# Substitutions in a nanobody against a Sphingomonas Rap1a domain protein

The starting design is a 120-residue nanobody modelled against a Rap1a immunity protein domain-containing protein from an unclassified Sphingomonas. All structures and binding outcomes here are computed rather than measured.

Target sequence: MSVGTFLTRADALKAQGIGAMLSPEFAALRDEAKAATRQLRAEDEARRAAGKRPIACVPEGSSVGIMKMLDGLNALSPAEKKQPLKDGYARVLAKRYPCG

Starting design: EVQLVESGGGLVQAGGSLRLSCAASGFDVSDANVYWYRQAPGKEREWVAAILFFGGIDYADSVKGRFTISRDNSKNTVYLQMNSLKPEDTAVYYCNVVYIWWDGETTRYWGQGTQVTVSS

Co-folded model of the target and the binder:
């Protein structure tokens, strides 16, 4: 799923109000987010094991919440929004928590 | 460290108003669903109001039109404005926060509660 598609579906879900949290669409989007997160963590782990620059350098104990991530994804360029959700997450985290 | 501190409770005459506050530290309330619950002596805790991370708001039928939930992200605080108070609103009011991480995982926090007493 692309960043743009994820954001469009999230916006449509928000229009449902409080019932959105119980909907199958919320569960589907959460599952997409978890899958993207697993892929990103695996890539970052592999880079660190190979001695390469990590995707991002998130300080221990930092809290990155749902709204901060959504705001970051919405701020991406149109080209970046065509990329897979995982790459959008990587871009947002790299901008917020640069290495170096 | 994470903390939730409720305040604004007290004694008020029927028909009066109170504003409860739930001040959070250690995380941003903008990333959370925030709920108010209340518990009267000898009764089960009941849901009162909700404000979701995306701004969705809902109320229990018993308080609709009288209570208003709001959020001030700059103060990291959620409010419950309680108007037209009735003796049956007498309870300890609890703030319940469900923080949502960027990957969809959640962590739940409870405040210690604030007493609201409405005299006839």
């Amino acid at each position: 799923m692309s960043v743009g598609t994820f954001l469009t579906r999230a916006d449509a879900l928000k229009a449902q109000g409080i019932g959105a949290m119980l909907s199958p669409e919320f569960a589907a989007l959460r599952d997409e987010a978890k899958a993207a997160t697993r892929q990103l963590r695996a890539e970052d782990e592999a880079r660190r094991a190979a001695g390469k620059r990590p995707i991002a350098c998130v300080p221990e104990g930092s809290s990155v919440g749902i709204m901060k991530m959504l705001d970051g994804l919405n701020a991406l360029s149109p080209a970046e929004k065509k990329q897979p959700l995982k790459d959008g997450y990587a871009r947002v985290l790299a901008k917020r928590y640069p290495c170096g | 460290e994470v903390q939730l501190v409720e305040s604004g409770g007290g004694l008020v005459q029927a028909g009066g108003s109170l504003r409860l506050s739930c001040a959070a530290s250690g995380f941003d309330v903008s990333d959370a669903n925030v709920y108010w619950y209340r518990q009267a002596p000898g009764k089960e805790r009941e849901w009162v109001a909700a404000i979701l991370f995306f701004g969705g708001i809902d109320y229990a039928d018993s308080v609709k039109g009288r209570f208003t939930i709001s959020r001030d992200n700059s103060k990291n605080t959620v409010y419950l404005q309680m108007n037209s108070l009735k003796p049956e609103d007498t309870a300890v009011y609890y703030c319940n926060v469900v923080y949502i991480w960027w990957d969809g995982e959640t962590t739940r926090y409870w405040g210690q509660g604030t007493q609201v007493t409405v005299s006839s």

Numbering runs sequentially along each chain, without an antibody scheme. The binder's CDR3 follows the target's Ser63–Gly65 loop, pairs its backbone with target Val64 and Ile66, and reaches the helices bearing Lys34, Thr37 and Leu93. CDR1 sits beside target Met67 and Lys68, while CDR2 covers the helical surface around target Ile18 and Met21. Each round modifies the current lead, the best design so far, and is compared with it.

## Round 1: p.Trp102Tyr

In CDR3, Trp102 rests among target Thr37, Leu40, Val64, Met69, Tyr89 and Leu93. What happens to predicted binding when the binder carries tyrosine here?

Result: Binding probably improves, and this variant becomes the current lead. Tyr102 keeps the backbone pairing with target Val64, packs against Val64, Met69 and Leu93, and adds a hydrogen bond from its backbone to target Tyr89. The smaller ring may fit this largely hydrophobic pocket more easily.

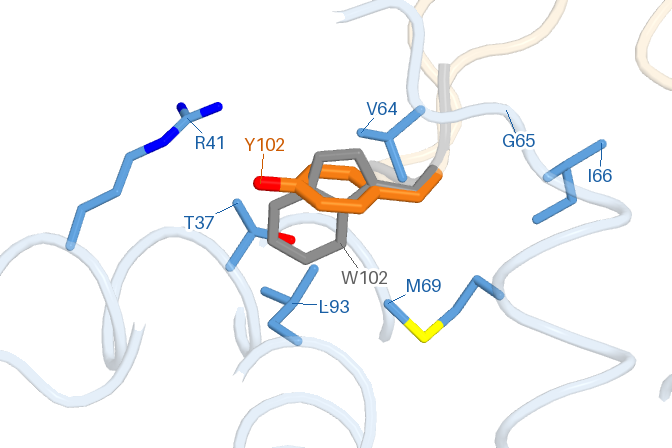
The p.Trp102Tyr site, with the old side chain gray, the new one orange, and target residues including Val64, Met69 and Leu93 blue. Here and below, any dashes link polar atoms that lie close in one sampled model; a bond that most other predictions lack is treated as absent in the text.

## Round 2: p.Asp28Gln/p.Ile100Leu

CDR1's Asp28 forms a salt bridge with target Lys68, and CDR3's Ile100 packs and pairs backbones with target Ile66. True or false: this variant is predicted to bind less tightly than the current lead.

Result: False; predicted binding is roughly equal, so the lead stays. Leu100 preserves the Ile66 contacts, as suits a similar hydrophobic residue. Gln28 makes no lasting contact, and binder Asp31 also releases Lys68, suggesting that these salt bridges are dispensable.

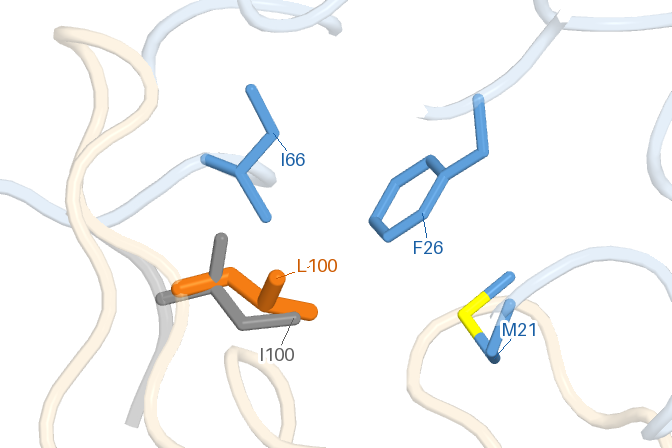
The p.Ile100Leu substitution with target Met21, Phe26 and Ile66.

## Round 3: p.Asp31Asn

CDR1's Asp31 touches target Gly65, hydrogen-bonds to the backbone of Met67 and Lys68, and forms a salt bridge with Lys68. What is the expected binding outcome of p.Asp31Asn?

Result: Probably diminished binding. Asn31 bonds to the target backbone at Ile66 and Met67 but loses Lys68. An amide may suit this helix start less well, though round 2 suggests that the missing salt bridge is not the whole explanation.

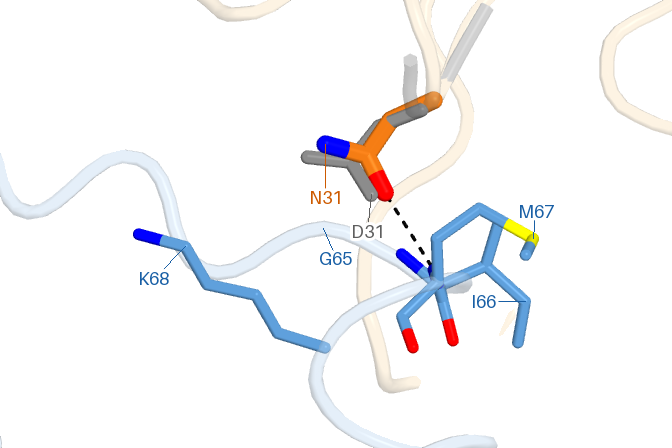
The p.Asp31Asn substitution beside target Gly65 through Lys68.

## Round 4: p.Phe54Trp/p.Gly56Ala

In CDR2, Phe54 lies against target Lys14, Gly17 and Ala20, while Gly56 has no stable contact. Hypothetically, would these substitutions make binding worse or better?

Result: Better, by prediction, and both enter the current lead. Trp54 packs against target Lys14, Ala20 and Met21 and hydrogen-bonds to the Lys14 backbone, while Ala56 covers target Gly17. The added nonpolar surface may fit this face well, but neither substitution can be credited alone.

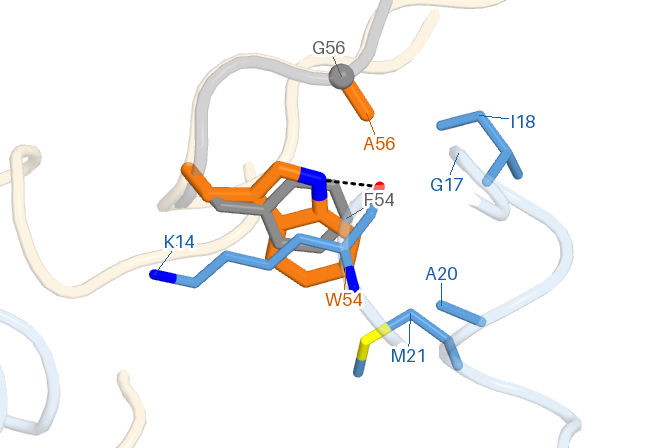
The p.Phe54Trp/p.Gly56Ala pair with target Lys14, Gly17, Ala20 and Met21.

## Round 5: p.Tyr99Val/p.Trp101Ile

In CDR3, Tyr99 hydrogen-bonds to target Ser63 and the Gly65 backbone, and Trp101 leans on Ser63. Does this variant show enhanced predicted affinity over the current lead?

Result: No, predicted affinity is diminished. Ile101 still touches Ser63, but Val99 loses steady contact with the target. Valine's short reach and lack of a hydroxyl are plausible causes.

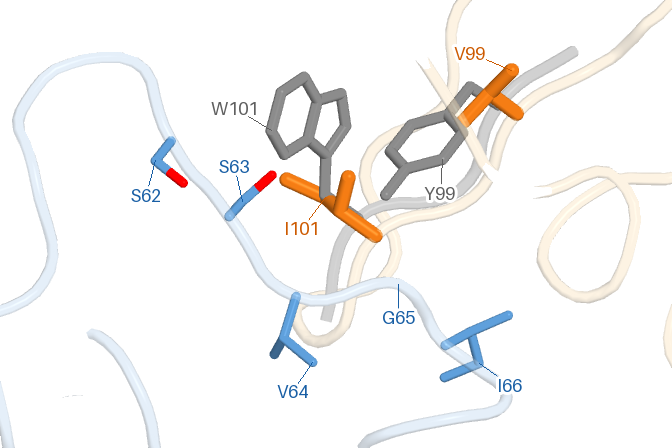
The p.Tyr99Val/p.Trp101Ile pair along target Ser62 through Ile66.

## Round 6: p.Asp31Leu/p.Tyr99Trp

Binder Asp31 bonds to target Met67 and Lys68, and binder Tyr99 to target Ser63 and Gly65. What happens to predicted binding with these larger, less polar replacements?

Result: Binding probably deteriorates. Leu31 only packs against Met67, and Trp99 covers Ser63 and Gly65 without hydrogen bonds. Packing seems a poor exchange for polar bonding here, though either substitution could be responsible.

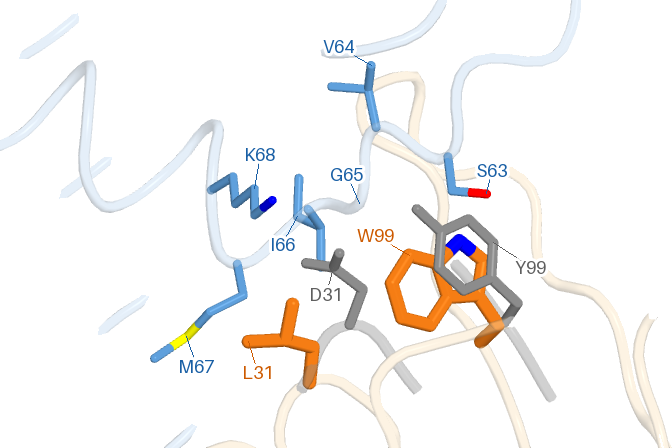
The p.Asp31Leu/p.Tyr99Trp pair near target Ser63, Gly65, Met67 and Lys68.

## Round 7: p.Tyr102Arg/p.Gly104Asn

Binder Tyr102 fills the pocket around target Val64, Met69 and Leu93, while Gly104 in CDR3 grazes target Arg30. True or false: this variant is predicted to bind less tightly than the current lead.

Result: True, and the predicted loss is large. Arg102 keeps the backbone bonds but no longer packs against target Thr37 or Tyr89, and Asn104 settles against Arg30. Binder Asp103 loses its salt bridge with target Arg41. A positive charge in a hydrophobic pocket near Arg41 is the likelier culprit.

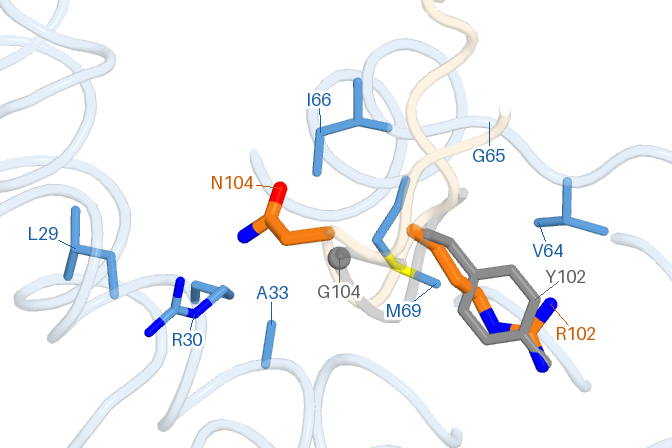
The p.Tyr102Arg/p.Gly104Asn pair with target Arg30, Ala33, Val64 and Met69.

## Round 8: p.Leu52Asp

CDR2's Leu52 rests on target Ile18. What is the expected binding outcome of p.Leu52Asp?

Result: Probably unchanged binding, so the lead stays. Asp52 touches target Ile18 and Met21. Binder Phe53 gains target Met21 and Phe26, while binder Trp54 gains Ala10 but loses Ala20 and its bond to Lys14. These shifts may offset one another.

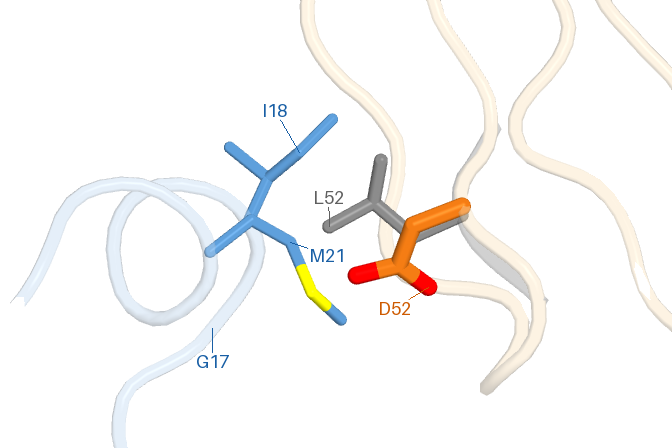
The p.Leu52Asp substitution with target Gly17, Ile18 and Met21.

## Round 9: p.Trp101Ala

Binder Trp101 leans on target Ser63. Hypothetically, would trimming it to alanine make binding worse or better?

Result: Neither better nor worse in the prediction, and the lead is retained. Ala101 only skims the target loop, while binder Tyr99 now packs against Ser63. The large ring apparently contributes little.

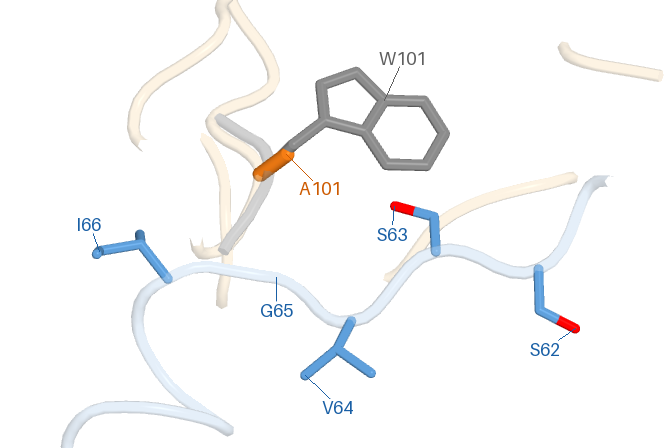
The p.Trp101Ala substitution along target Ser62 through Ile66.

## Round 10: p.Tyr99Arg/p.Trp101Lys

Binder Tyr99 bonds to target Ser63 and Gly65, and binder Trp101 contacts Ser63. Does this more positively charged variant show enhanced predicted affinity?

Result: No, predicted affinity is diminished. Both new side chains merely brush the target loop. Since position 101 tolerates alanine, losing Tyr99 is the likelier cause, although the added charge may also matter.

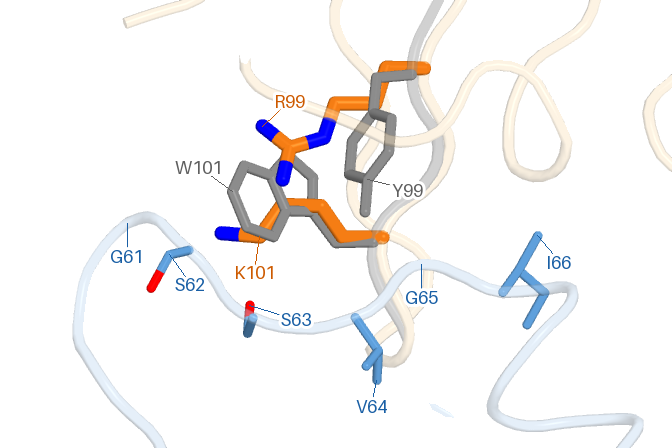
The p.Tyr99Arg/p.Trp101Lys pair along target Gly61 through Ile66.

## Round 11: p.Asp31Ile/p.Trp101Tyr

Binder Asp31 bonds to the backbone of target Met67 and Lys68, while binder Trp101 touches target Ser63. What happens to predicted binding with this pair?

Result: Binding probably deteriorates. Tyr101 keeps the Ser63 contact, but Ile31 only packs against Met67, and binder Asp28 loses its salt bridge with Lys68. As with leucine, a side chain unable to hydrogen-bond seems ill suited to position 31.

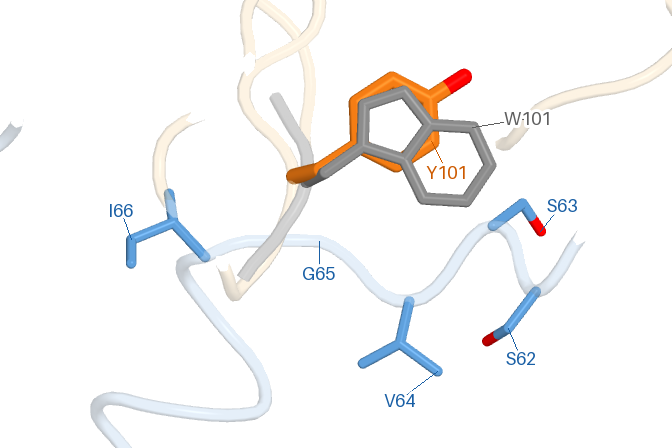
The p.Trp101Tyr substitution along target Ser62 through Ile66.

## Round 12: p.Leu52Pro/p.Tyr99Arg/p.Asp103Asn

Binder Leu52 touches target Ile18, and Tyr99 bonds to target Ser63 and Gly65. CDR3's Asp103 contacts target Thr37 and forms a salt bridge with Arg41. True or false: this variant is predicted to bind less tightly than the current lead.

Result: True, predicted binding is far weaker. Pro52 and Arg99 make no stable contacts, Asn103 keeps only Thr37, and binder Asp31 loses its bonds to the target backbone. Proline may distort CDR2, but the damage cannot be assigned to one substitution.

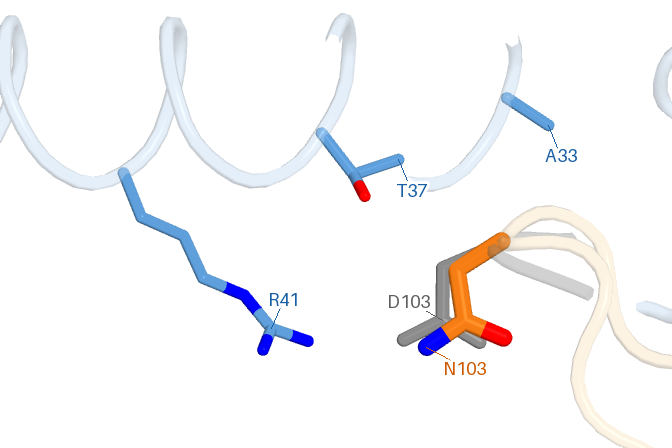
The p.Asp103Asn substitution with target Ala33, Thr37 and Arg41.

## Round 13: p.Ile100Lys

Binder Ile100 packs against target Ile66 and pairs with its backbone. What is the expected binding outcome of p.Ile100Lys?

Result: Probably greatly diminished binding. Lys100 holds no steady contact, so even the backbone pairing disappears. Leucine was tolerated, which suggests that this site needs a hydrophobic side chain and cannot readily bury a charge.

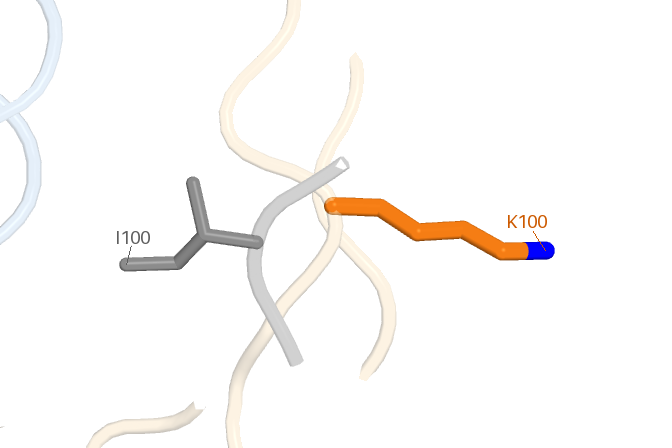
The p.Ile100Lys substitution, with the old binder laid onto the new pose and no target residue close enough to draw.

## Round 14: p.Asn33Leu

CDR1's Asn33 lies just within reach of target Met21. Hypothetically, would leucine make binding worse or better?

Result: Worse, according to the prediction. Leu33 packs against Met21, while binder Trp54 loses its contact with that residue. They may compete for space, but the contacts do not clearly explain the decline.

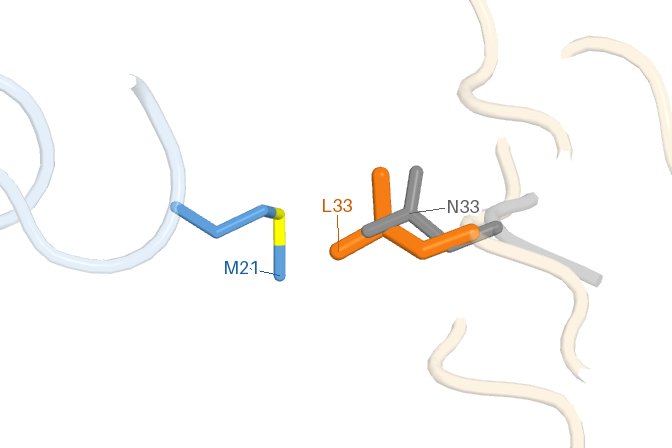
The p.Asn33Leu substitution beside target Met21.

## Round 15: p.Phe27Gln/p.Ser30His/p.Tyr102Leu

In CDR1, Phe27 grazes target Ser63, and Ser30 grazes target Met67 and Lys68. Binder Tyr102 occupies the hydrophobic pocket. Does this variant show enhanced predicted affinity?

Result: No, predicted affinity is comparable, and the lead stays. Gln27 remains peripheral, His30 packs against Met67, and binder Tyr99 loses target Gly65. Leu102 keeps the backbone bonds and most pocket contacts, suggesting that an aromatic ring is not essential there.

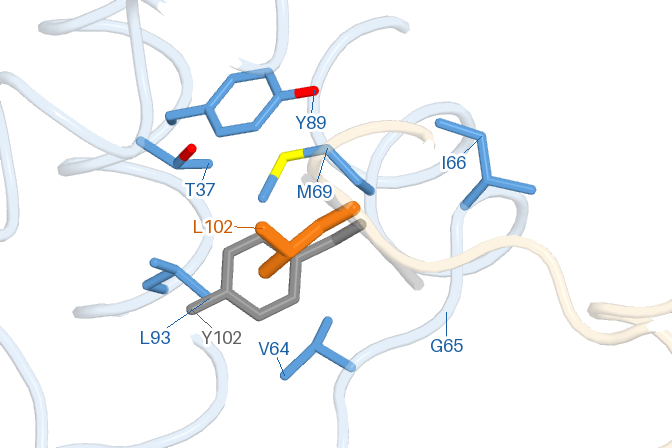
The p.Tyr102Leu substitution among target Thr37, Val64, Met69, Tyr89 and Leu93.

## Round 16: p.Ile57Met/p.Gly104Asn

CDR2's Ile57 has no lasting target contact, and binder Gly104 lightly touches target Arg30. What happens to predicted binding with this pair?

Result: Binding probably stays level, and neither substitution is kept. Met57 grazes target Ile18, and Asn104 packs against target Arg30 and Lys34. This tolerance of Asn104 points to Arg102 as the main problem in round 7.

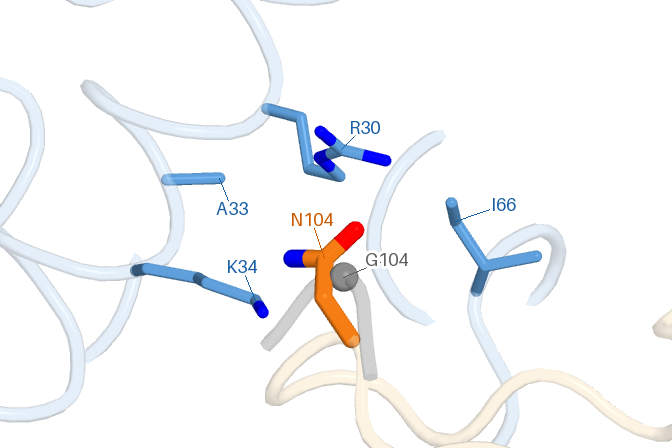
The p.Gly104Asn substitution with target Arg30, Ala33 and Lys34.

## Round 17: p.Phe27Tyr/p.Ile57Thr

Binder Phe27 skims target Ser63, while binder Ile57 makes no steady contact. True or false: this variant is predicted to bind less tightly than the current lead.

Result: False; predicted binding is roughly equal, so the lead stays. Tyr27 still only skims Ser63, and Thr57 stays unengaged. Both positions seem too peripheral for an added hydroxyl to matter.

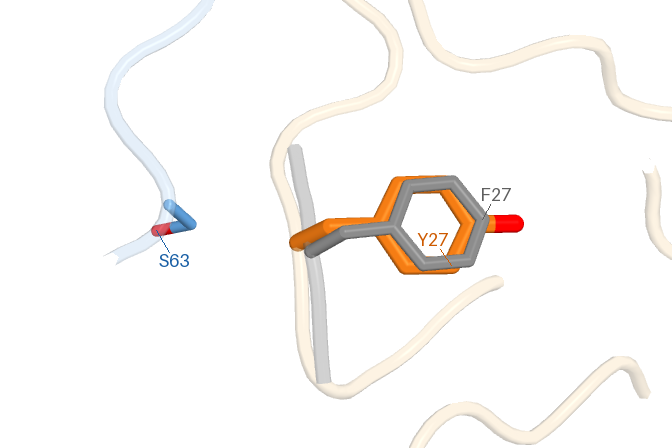
The p.Phe27Tyr substitution near target Ser63.

## Round 18: p.Ser30Met

Binder Ser30 sits at the fringe of target Met67 and Lys68. What is the expected binding outcome of p.Ser30Met?

Result: Probably unchanged binding, and the lead is retained. Met30 only brushes target Met67 and Asp71, so its extra length presumably buries little surface.

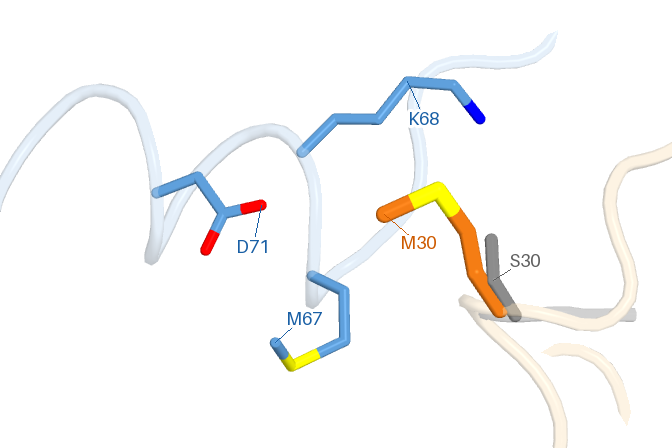
The p.Ser30Met substitution with target Met67, Lys68 and Asp71.

## Round 19: p.Asp31Ser/p.Leu52Asp/p.Trp101Ala

Binder Asp31 bonds to target Met67 and Lys68, binder Leu52 rests on target Ile18, and binder Trp101 touches target Ser63. Hypothetically, would these substitutions together make binding worse or better?

Result: Better, by prediction, and all three enter the current lead. Ser31 touches target Gly65 and hydrogen-bonds to the backbone of Ile66 and Met67. Asp52 contacts Ile18 and Met21, Ala101 skims the loop, and binder Phe53 gains target Met21 and Phe26.

The latter two substitutions were individually neutral, so serine's compact fit or the combination may explain the gain. Asparagine made similar bonds and fared worse, so contacts alone do not settle it.

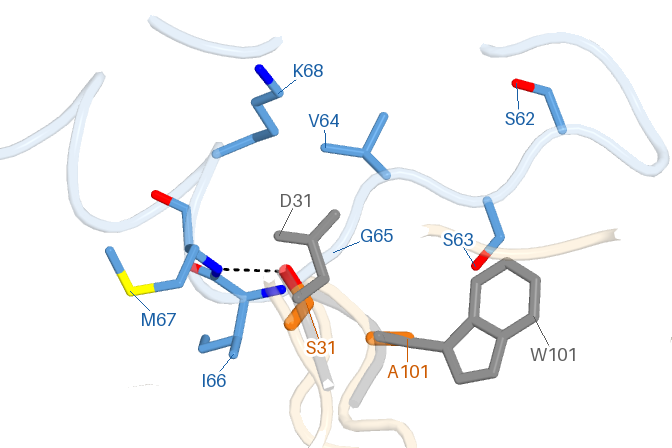
The p.Asp31Ser and p.Trp101Ala substitutions along target Ser62 through Lys68.

## The final design

The best design overall carries p.Asp31Ser/p.Leu52Asp/p.Phe54Trp/p.Gly56Ala/p.Trp101Ala/p.Trp102Tyr. It is predicted to bind far better than the starting design, with a confidently modelled interface.

Final sequence: EVQLVESGGGLVQAGGSLRLSCAASGFDVSSANVYWYRQAPGKEREWVAAIDFWGAIDYADSVKGRFTISRDNSKNTVYLQMNSLKPEDTAVYYCNVVYIAYDGETTRYWGQGTQVTVSS

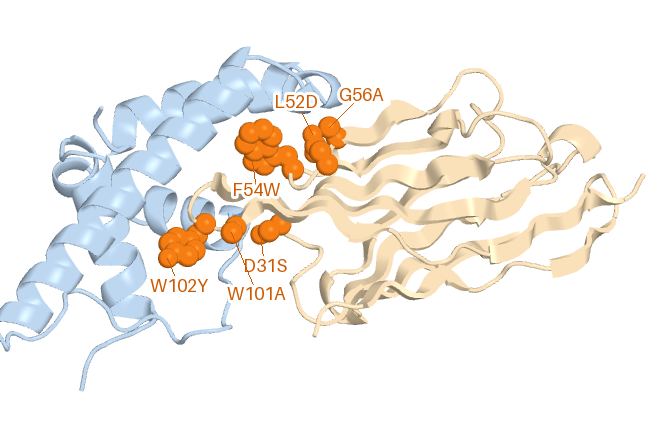
The whole final complex, with the target pale blue, the binder pale orange, and side chains that differ from the start as orange spheres.

## What this target wants from a binder

The predictions favor a CDR3 that pairs its backbone with target Val64 and Ile66. Binder position 100 needs a hydrophobic side chain such as isoleucine or leucine. Position 102 suits tyrosine better than tryptophan and appears to accept leucine. Tyr99, which bonds to the target loop, and Asp103, which pairs with target Arg41, look worth keeping, although neither was changed alone.

In CDR2, the favored arrangement has Phe53, Trp54 and Ala56 covering the target surface around Lys14, Gly17 and Met21. In CDR1, position 31 favors a small hydrogen-bonding residue, with serine doing well alongside Asp52 and Ala101. Salt bridges to target Lys68 appear optional, and binder positions 27, 30, 57 and 101 seem permissive.

The predictions argue most strongly against positive charge at binder positions 100 and 102. They also disfavor asparagine or bulky hydrophobic residues at 31, leucine at 33, the tested replacements of Tyr99, and possibly proline at 52.